# Minibinder substitutions against calpastatin

The target was calpastatin from Sphingomonadales, possibly a single domain of it.

Target sequence: MARLERFLDAQRRIYPQALAELRAGDKRSHWMWFIFPQIAGLGRSETARFYAIADLAEAREYLAHPVLGPRLEECTGAMLEWAGKRSAPAILGEVDALKFRSSMTLFEAAGGSERFARGIEAFCGNHRDARTLERIGGTPDASALES

Starting binder: SEMERLFERAVARLRREGLNPAELDNLPHPTFYRYLLSRFREYYAQGVARFGDRDAAFEFATRAIQ

In silico complex, binder last:
Amino acid sequence: MARLERFLDAQRRIYPQALAELRAGDKRSHWMWFIFPQIAGLGRSETARFYAIADLAEAREYLAHPVLGPRLEECTGAMLEWAGKRSAPAILGEVDALKFRSSMTLFEAAGGSERFARGIEAFCGNHRDARTLERIGGTPDASALES
Amino acid sequence: SEMERLFERAVARLRREGLNPAELDNLPHPTFYRYLLSRFREYYAQGVARFGDRDAAFEFATRAIQ
């Protein structure tokens, strides 16, 4: 199966709506799994398993993808417009705020732009998701590696 | 195919019962449809092996993708 085609397929019709909801600071529809992808092993549902990023190599491919990479940057930027104004739980809901932290942790580790680290700072108290770091082979407490 | 018809019957029942509505929102995506059908087929085969009964296997597989 094509590794990234599932994200293009899922985003084809919903991406403008997902971006608009982020810009409005109020997520109203179901798109979290494929707009802010997470490392495999965190979720148990068939949806979580299907849209999970298999490993760091796939995360790097996602960032390098000419459509998906820019979209992730754009959606992260839309979240950052709310920094200091609305919390991630207020924008996304409590469960999806945790998915956001996991996603930002993954793509920061994959070598993404500074936006992902800024997302963790602004919305996640600068705490990386230890379970994500463990799954990709990183140190569970990323604050001990940076500072 | 017979498996596809069983799968679609399972999906229709889940929709009627209001179970897993967020999961079912992804079925219009062809890649997810094929994925979930493949998972249903696997669960159905497990159910046949475990229970020796096609109706019991259908129930098992339907709950597994719930």
């Amino acid at each position: 199966m094509a590794r990234l085609e599932r994200f293009l397929d899922a985003q084809r019709r919903i991406y403008p709506q997902a971006l608009a909801e982020l810009r409005a600071g109020d997520k109203r529809s179901h798109w979290m799994w494929f707009i802010f992808p997470q490392i495999a092993g965190l979720g148990r549902s068939e949806t979580a398993r299907f849209y999970a990023i298999a490993d760091l190599a796939e995360a790097r491919e996602y960032l390098a993808h000419p459509v998906l990479g820019p979209r992730l940057e754009e959606c992260t930027g839309a979240m950052l417009e709310w920094a200091g104004k609305r919390s991630a739980p207020a924008i996304l809901g409590e469960v999806d705020a945790l998915k956001f932290r996991s996603s930002m942790t993954l793509f920061e580790a994959a070598g993404g732009s500074e936006r992902f680290a800024r997302g963790i700072e602004a919305f996640c108290g600068n705490h990386r998701d230890a379970r994500t770091l463990e799954r990709i082979g990183g140190t569970p407490d990323a604050s001990a590696l940076e500072s | 195919s017979e498996m596809e018809r069983l799968f679609e019957r399972a999906v229709a029942r889940l929709r009627r019962e209001g179970l897993n509505p967020a999961e079912l929102d992804n079925l219009p995506h062809p890649t997810f449809y094929r994925y979930l059908l493949s998972r249903f087929r696997e669960y159905y085969a497990q159910g046949v092996a475990r229970f020796g009964d096609r109706d019991a296997a259908f129930e098992f597989a339907t709950r597994a993708i719930q």

All structures and outcomes here are computed predictions, not laboratory measurements.

## Round 1

Binder arginine 39, in helix 3, was changed to leucine. The arginine formed a salt bridge with target Glu46, despite lying near the target's positive Arg49. The predicted effect was strongly negative. No reliable binding mode emerged, probably because leucine cannot pair with an acidic group.

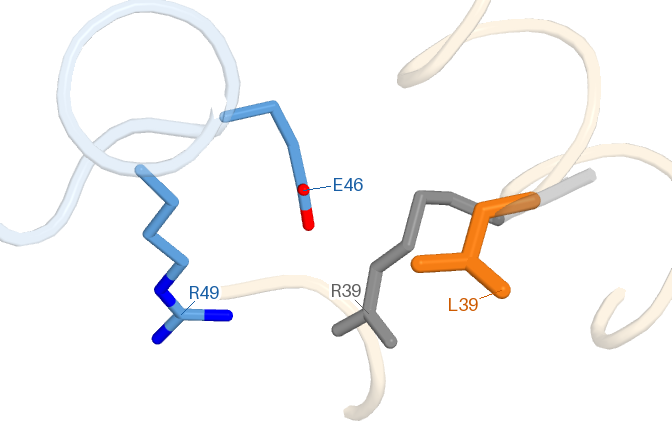
Arginine 39 (old, gray) to leucine (new, orange), overlaid on the parent's pose, with target Glu46 and Arg49 (blue). The close-ups each come from a single predicted structure, whose polar contacts are dashed; only those that persist from model to model count as bonds in the text.

## Round 2

Phenylalanine 32 in binder helix 3, which rested against target Thr47 and Phe50, became tryptophan. This variant underperformed in silico. Its placement was uncertain; the larger ring may not have fitted the space.

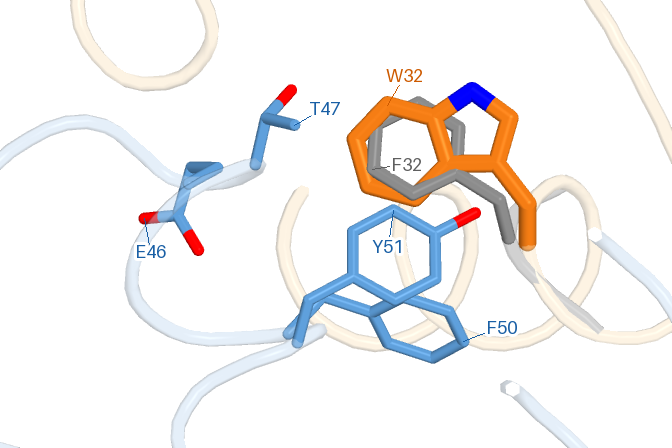
Phenylalanine 32 to tryptophan, with target Glu46, Thr47, Phe50 and Tyr51.

## Round 3

Binder arginine 39, the salt-bridge partner of target Glu46, was changed to methionine. The calculation disfavored this, though less than leucine. The complex was again unresolved. Methionine may mimic arginine's flexible stem, but it lacks the charge.

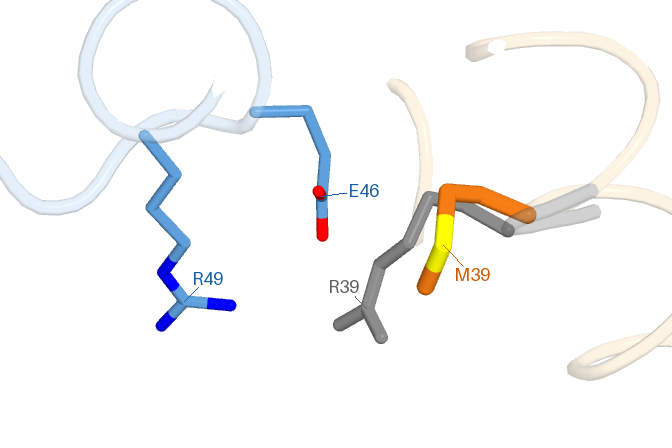
Arginine 39 to methionine, with target Glu46 and Arg49.

## Round 4

Changing binder arginine 39 to glutamate reversed the charge between target Glu46 and Arg49. The substitution was predicted to be highly deleterious. No dependable pose was found, suggesting that any attraction to Arg49 could not offset placing an acid beside Glu46.

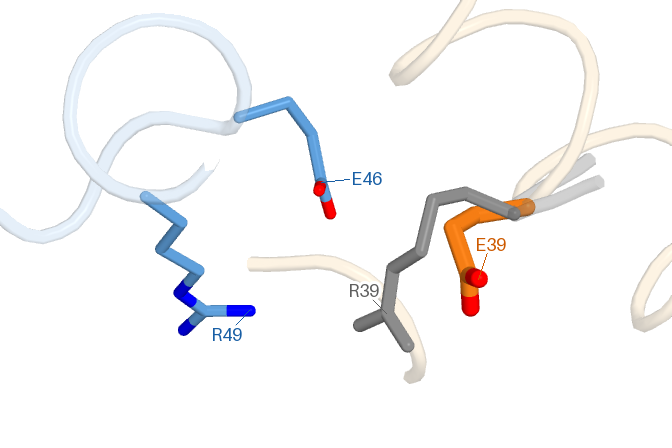
Arginine 39 to glutamate, overlaid on the parent's pose, with target Glu46 and Arg49.

## Round 5

Tyrosine 35 in binder helix 3 became glutamine. The tyrosine hydrogen-bonded to target Glu46 and lay against both it and Phe50. Binding was predicted to diminish sharply, and the binder could not be placed reliably. Glutamine can donate hydrogen bonds, so the missing ring was a likely cause.

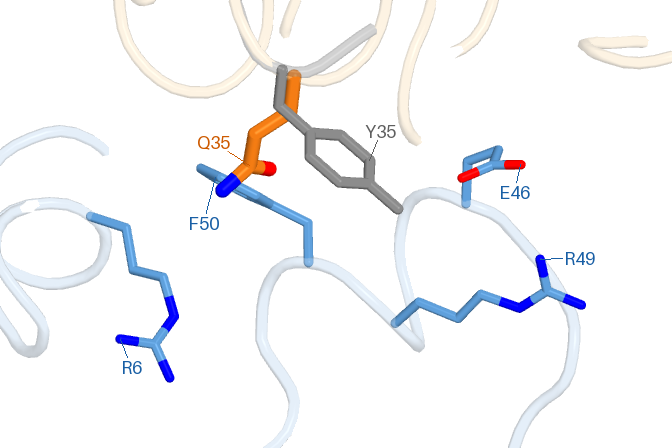
Tyrosine 35 to glutamine, overlaid on the parent's pose, with target Arg6, Glu46, Arg49 and Phe50.

## Round 6

Histidine 29, a binder loop residue touching target Ala10, was changed to leucine. The substitution was predicted to be neutral, and the parent was kept. Leucine touched target Asp9 as well as Ala10, so histidine's polar ring seemed dispensable, although the added contact brought no evident gain.

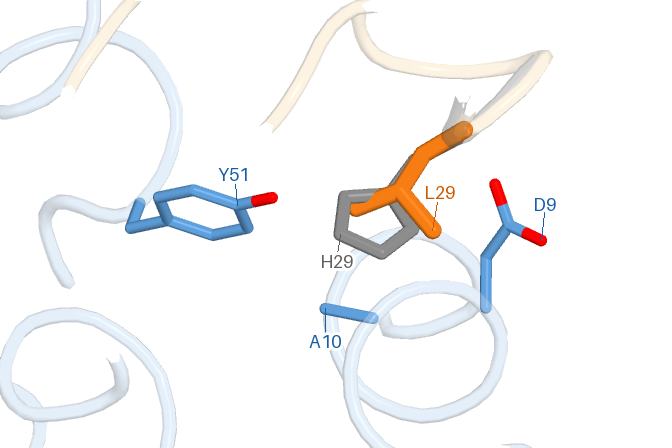
Histidine 29 to leucine, with target Asp9, Ala10 and Tyr51.

## Round 7

Binder leucine 36, which leaned on target Glu46 from helix 3, became asparagine. The variant underperformed badly in silico and had no well-defined pose. Asparagine is polar and a poor helix former, so it may have compromised both the packing and the helix.

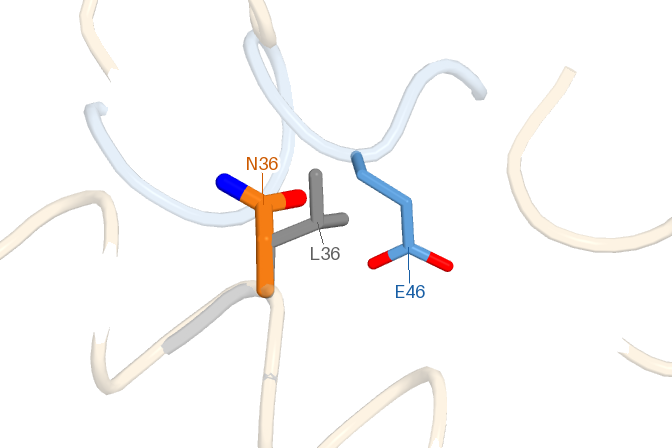
Leucine 36 to asparagine, overlaid on the parent's pose, with target Glu46.

## Round 8

Binder tyrosine 35, which spanned target Glu46 and Phe50, was changed to arginine. The calculation strongly disfavored it. The binding mode was unclear, even though arginine could in principle pair with Glu46. As with glutamine, losing the ring against Phe50 was a plausible explanation.

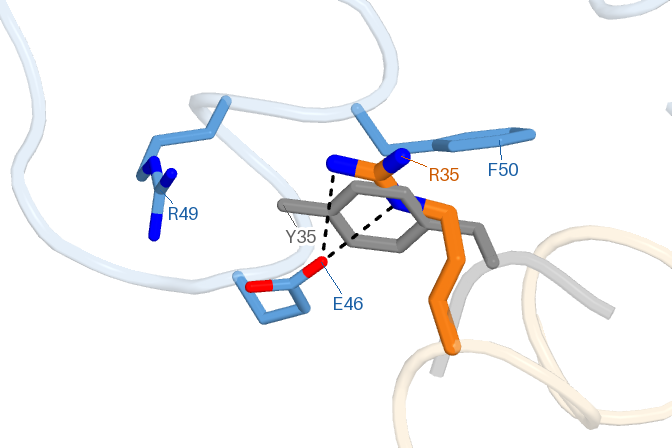
Tyrosine 35 to arginine, with target Glu46, Arg49 and Phe50.

## Round 9

Binder histidine 29, beside target Ala10, became phenylalanine. This was predicted to boost binding, and the variant became the parent. The ring kept Ala10 and reached target Ile14 and Phe34, apparently covering a hydrophobic patch that histidine and leucine had missed. Binder Glu23 also gained a hydrogen bond to target Ser45.

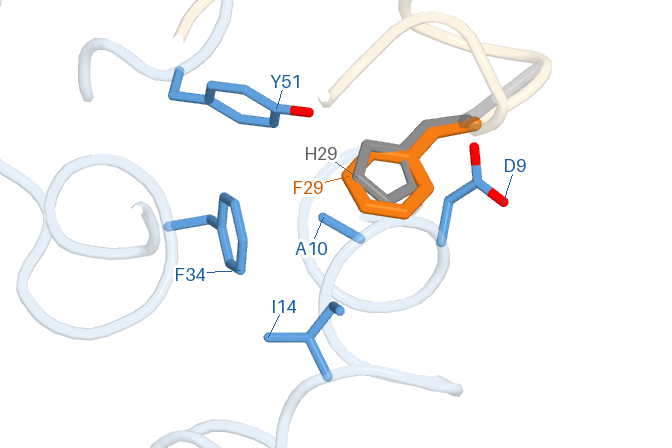
Histidine 29 to phenylalanine, with target Asp9, Ala10, Ile14, Phe34 and Tyr51.

## Round 10

Glutamate 23 in binder helix 2 was changed to lysine. It had touched target Trp33 and Thr47 and hydrogen-bonded to Ser45 and Thr47. The predicted effect was negative. Lysine lay against Ser45 and Thr47 without those bonds, and binder Thr31 lost contact with target Phe50. The target's hydroxyl groups seemed to prefer a carboxylate.

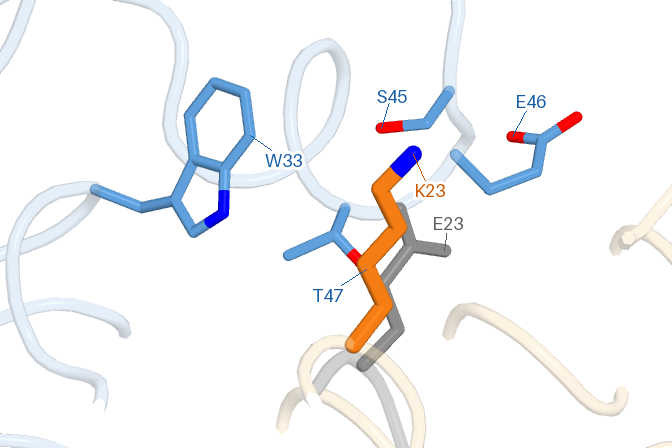
Glutamate 23 to lysine, with target Trp33, Ser45, Glu46 and Thr47.

## Round 11

Binder phenylalanine 29, seated against target Ala10, Ile14 and Phe34, became tyrosine. It underperformed the parent in silico. Tyrosine retained Ala10 and Phe34 but lost Ile14, perhaps because its hydroxyl shifted the ring off this nonpolar surface.

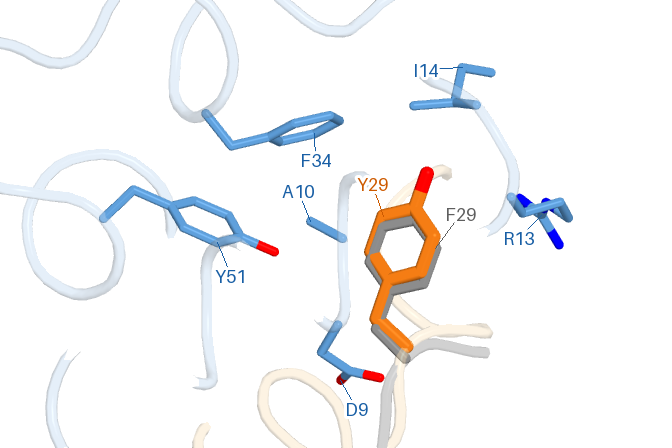
Phenylalanine 29 to tyrosine, with target Asp9, Ala10, Arg13, Ile14, Phe34 and Tyr51.

## Round 12

Proline 21 in binder helix 2, which had no persistent contact with the target, was changed to glutamate. The calculation favored the substitution, and it was carried forward. Glutamate made no lasting contact either, so contacts did not explain the result; an effect on the helix was possible.

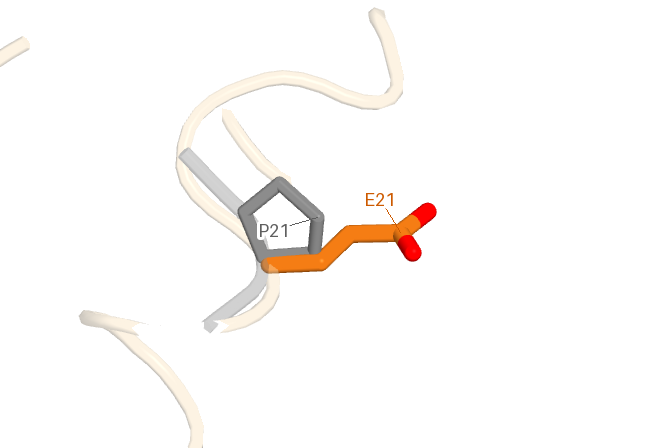
Proline 21 to glutamate, with no target residue near enough to draw.

## Round 13

Binder phenylalanine 29, the partner of target Ala10, Ile14 and Phe34, became tryptophan. This was predicted to diminish binding greatly. No trustworthy pose remained, which suggested that the patch could not accommodate the bulkier ring.

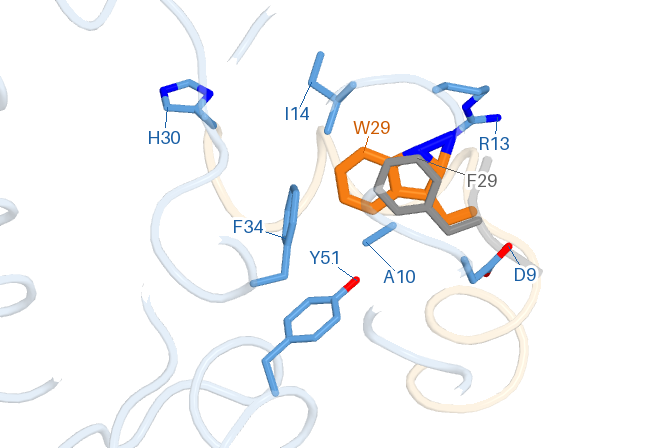
Phenylalanine 29 to tryptophan, with target Asp9, Ala10, Arg13, Ile14, His30, Phe34 and Tyr51.

## Round 14

Binder glutamate 23, hydrogen-bonded to target Ser45 and Thr47, was changed to tyrosine. The predicted effect was severely negative. Tyrosine only grazed Thr47, and a new hydrogen bond from binder Asn26 to target Tyr51 did not compensate. As with lysine, losing the carboxylate's bonds probably mattered.

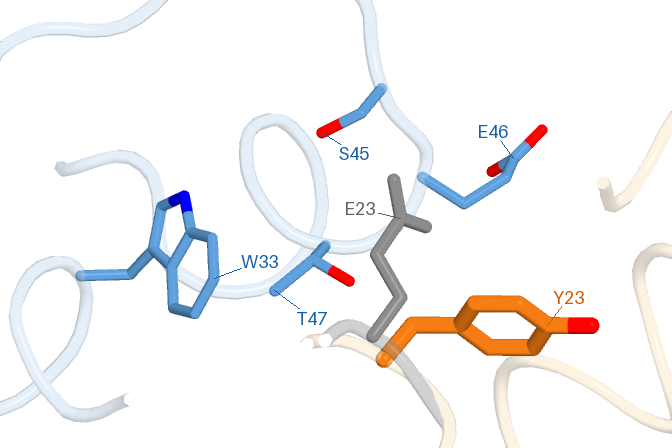
Glutamate 23 to tyrosine, with target Trp33, Ser45, Glu46 and Thr47.

## Round 15

Proline 28 in binder helix 2, which just brushed target Arg13, became leucine. The substitution was predicted to be beneficial and joined Phe29 and Glu21 in the parent. Leucine had no consistent target contact, but binder Glu23 regained contact with target Trp33. The benefit may have been indirect, through the backbone next to Phe29.

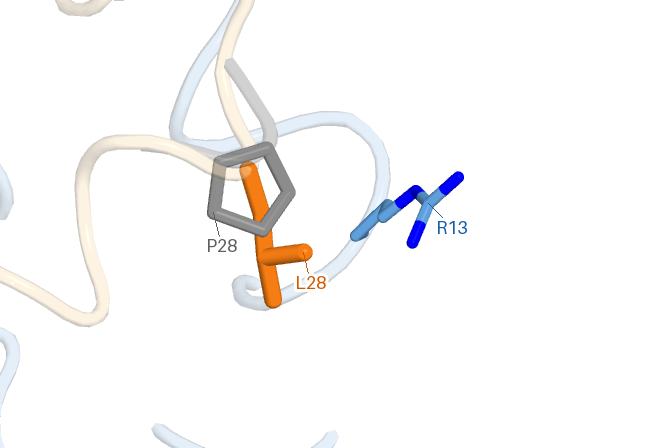
Proline 28 to leucine, with target Arg13.

## Round 16

Binder arginine 39, still paired with target Glu46, was changed to glutamine. The calculation disfavored the variant. Glutamine stayed against Glu46 and removed the like-charge approach to target Arg49, but made no salt bridge. That bridge apparently outweighed the repulsion, consistent with every other substitution here.

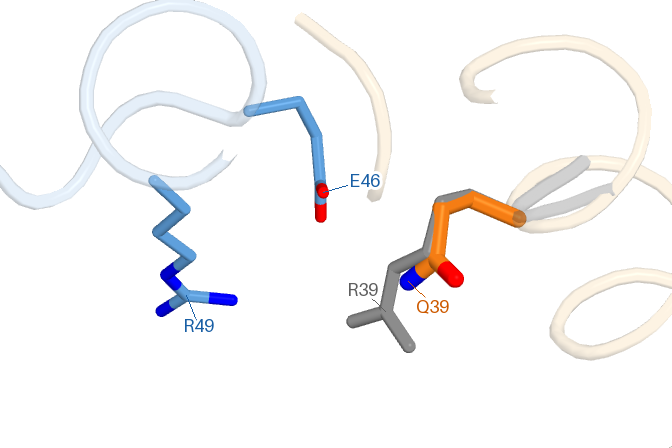
Arginine 39 to glutamine, with target Glu46 and Arg49.

## Round 17

Binder phenylalanine 29, covering target Ala10, Ile14 and Phe34, became glycine. The variant fell far short of the parent in silico. Glycine only skimmed target Asp9. Binder Glu23 also lost target Trp33, and binder Thr31 lost target Arg6 and Phe50, suggesting that the ring had steadied the wider interface.

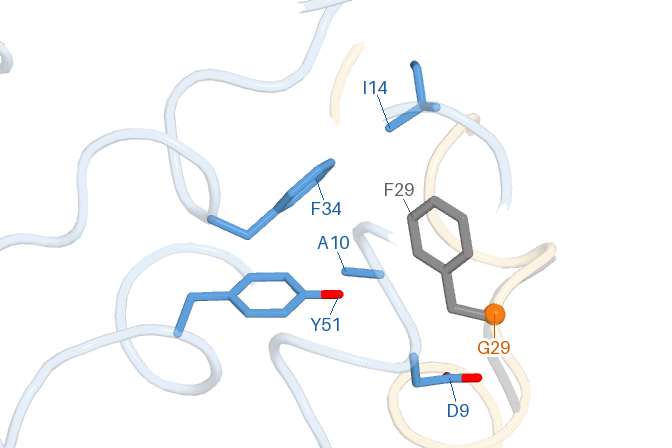
Phenylalanine 29 to glycine, with target Asp9, Ala10, Ile14, Phe34 and Tyr51.

## Round 18

Binder phenylalanine 32, lying against target Thr47 and Phe50, was changed to valine. The substitution was predicted to be strongly deleterious, and no convincing complex formed. Valine was probably too short to fill the site, and its branched shape suits helices poorly.

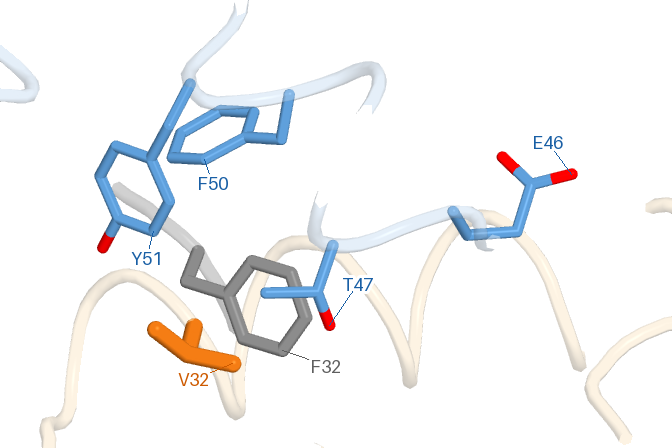
Phenylalanine 32 to valine, with target Glu46, Thr47, Phe50 and Tyr51.

## The final design

The best design came from round 15 and carried proline 21 to glutamate, proline 28 to leucine and histidine 29 to phenylalanine. It far outperformed the starting binder in silico, with a confidently predicted interface.

Final binder: SEMERLFERAVARLRREGLNEAELDNLLFPTFYRYLLSRFREYYAQGVARFGDRDAAFEFATRAIQ

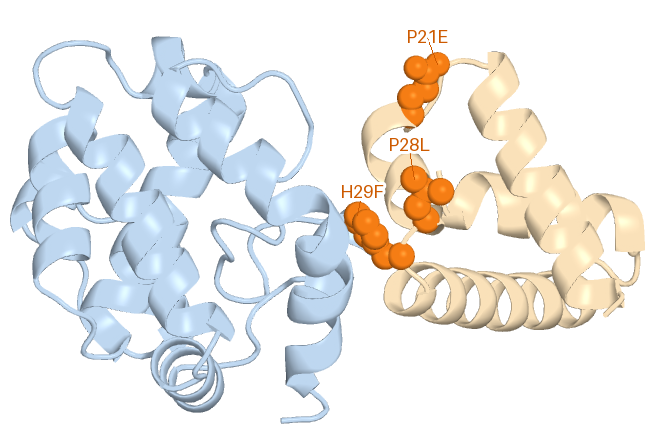
The final complex, with the target pale blue, the binder pale orange and the substituted side chains as orange spheres.

## What the predictions favored

The calculations favored a binder whose helix 3 surrounded target Glu46, with Arg39 supplying a salt bridge, Tyr35 a hydrogen bond and Leu36 nonpolar packing. Neutral or acidic replacements at 39, glutamine or arginine at 35, and asparagine at 36 were all disfavored.

Ring size mattered at binder positions 29 and 32. Phenylalanine was preferred at 29, against target Ala10, Ile14 and Phe34, where tyrosine, tryptophan and glycine fared worse. It was also preferred over tryptophan and valine at 32, against target Thr47 and Phe50. At binder position 23, glutamate, a hydrogen-bond acceptor for target Ser45, was favored over lysine and tyrosine.

Binder Thr31 and Tyr43 hydrogen-bonded to target Asp9 and Glu46, respectively, and binder Ala22 touched target His30, but none was varied. Outside the direct contacts, the predictions favored glutamate at 21 and leucine at 28 over the original prolines, for reasons that remained uncertain.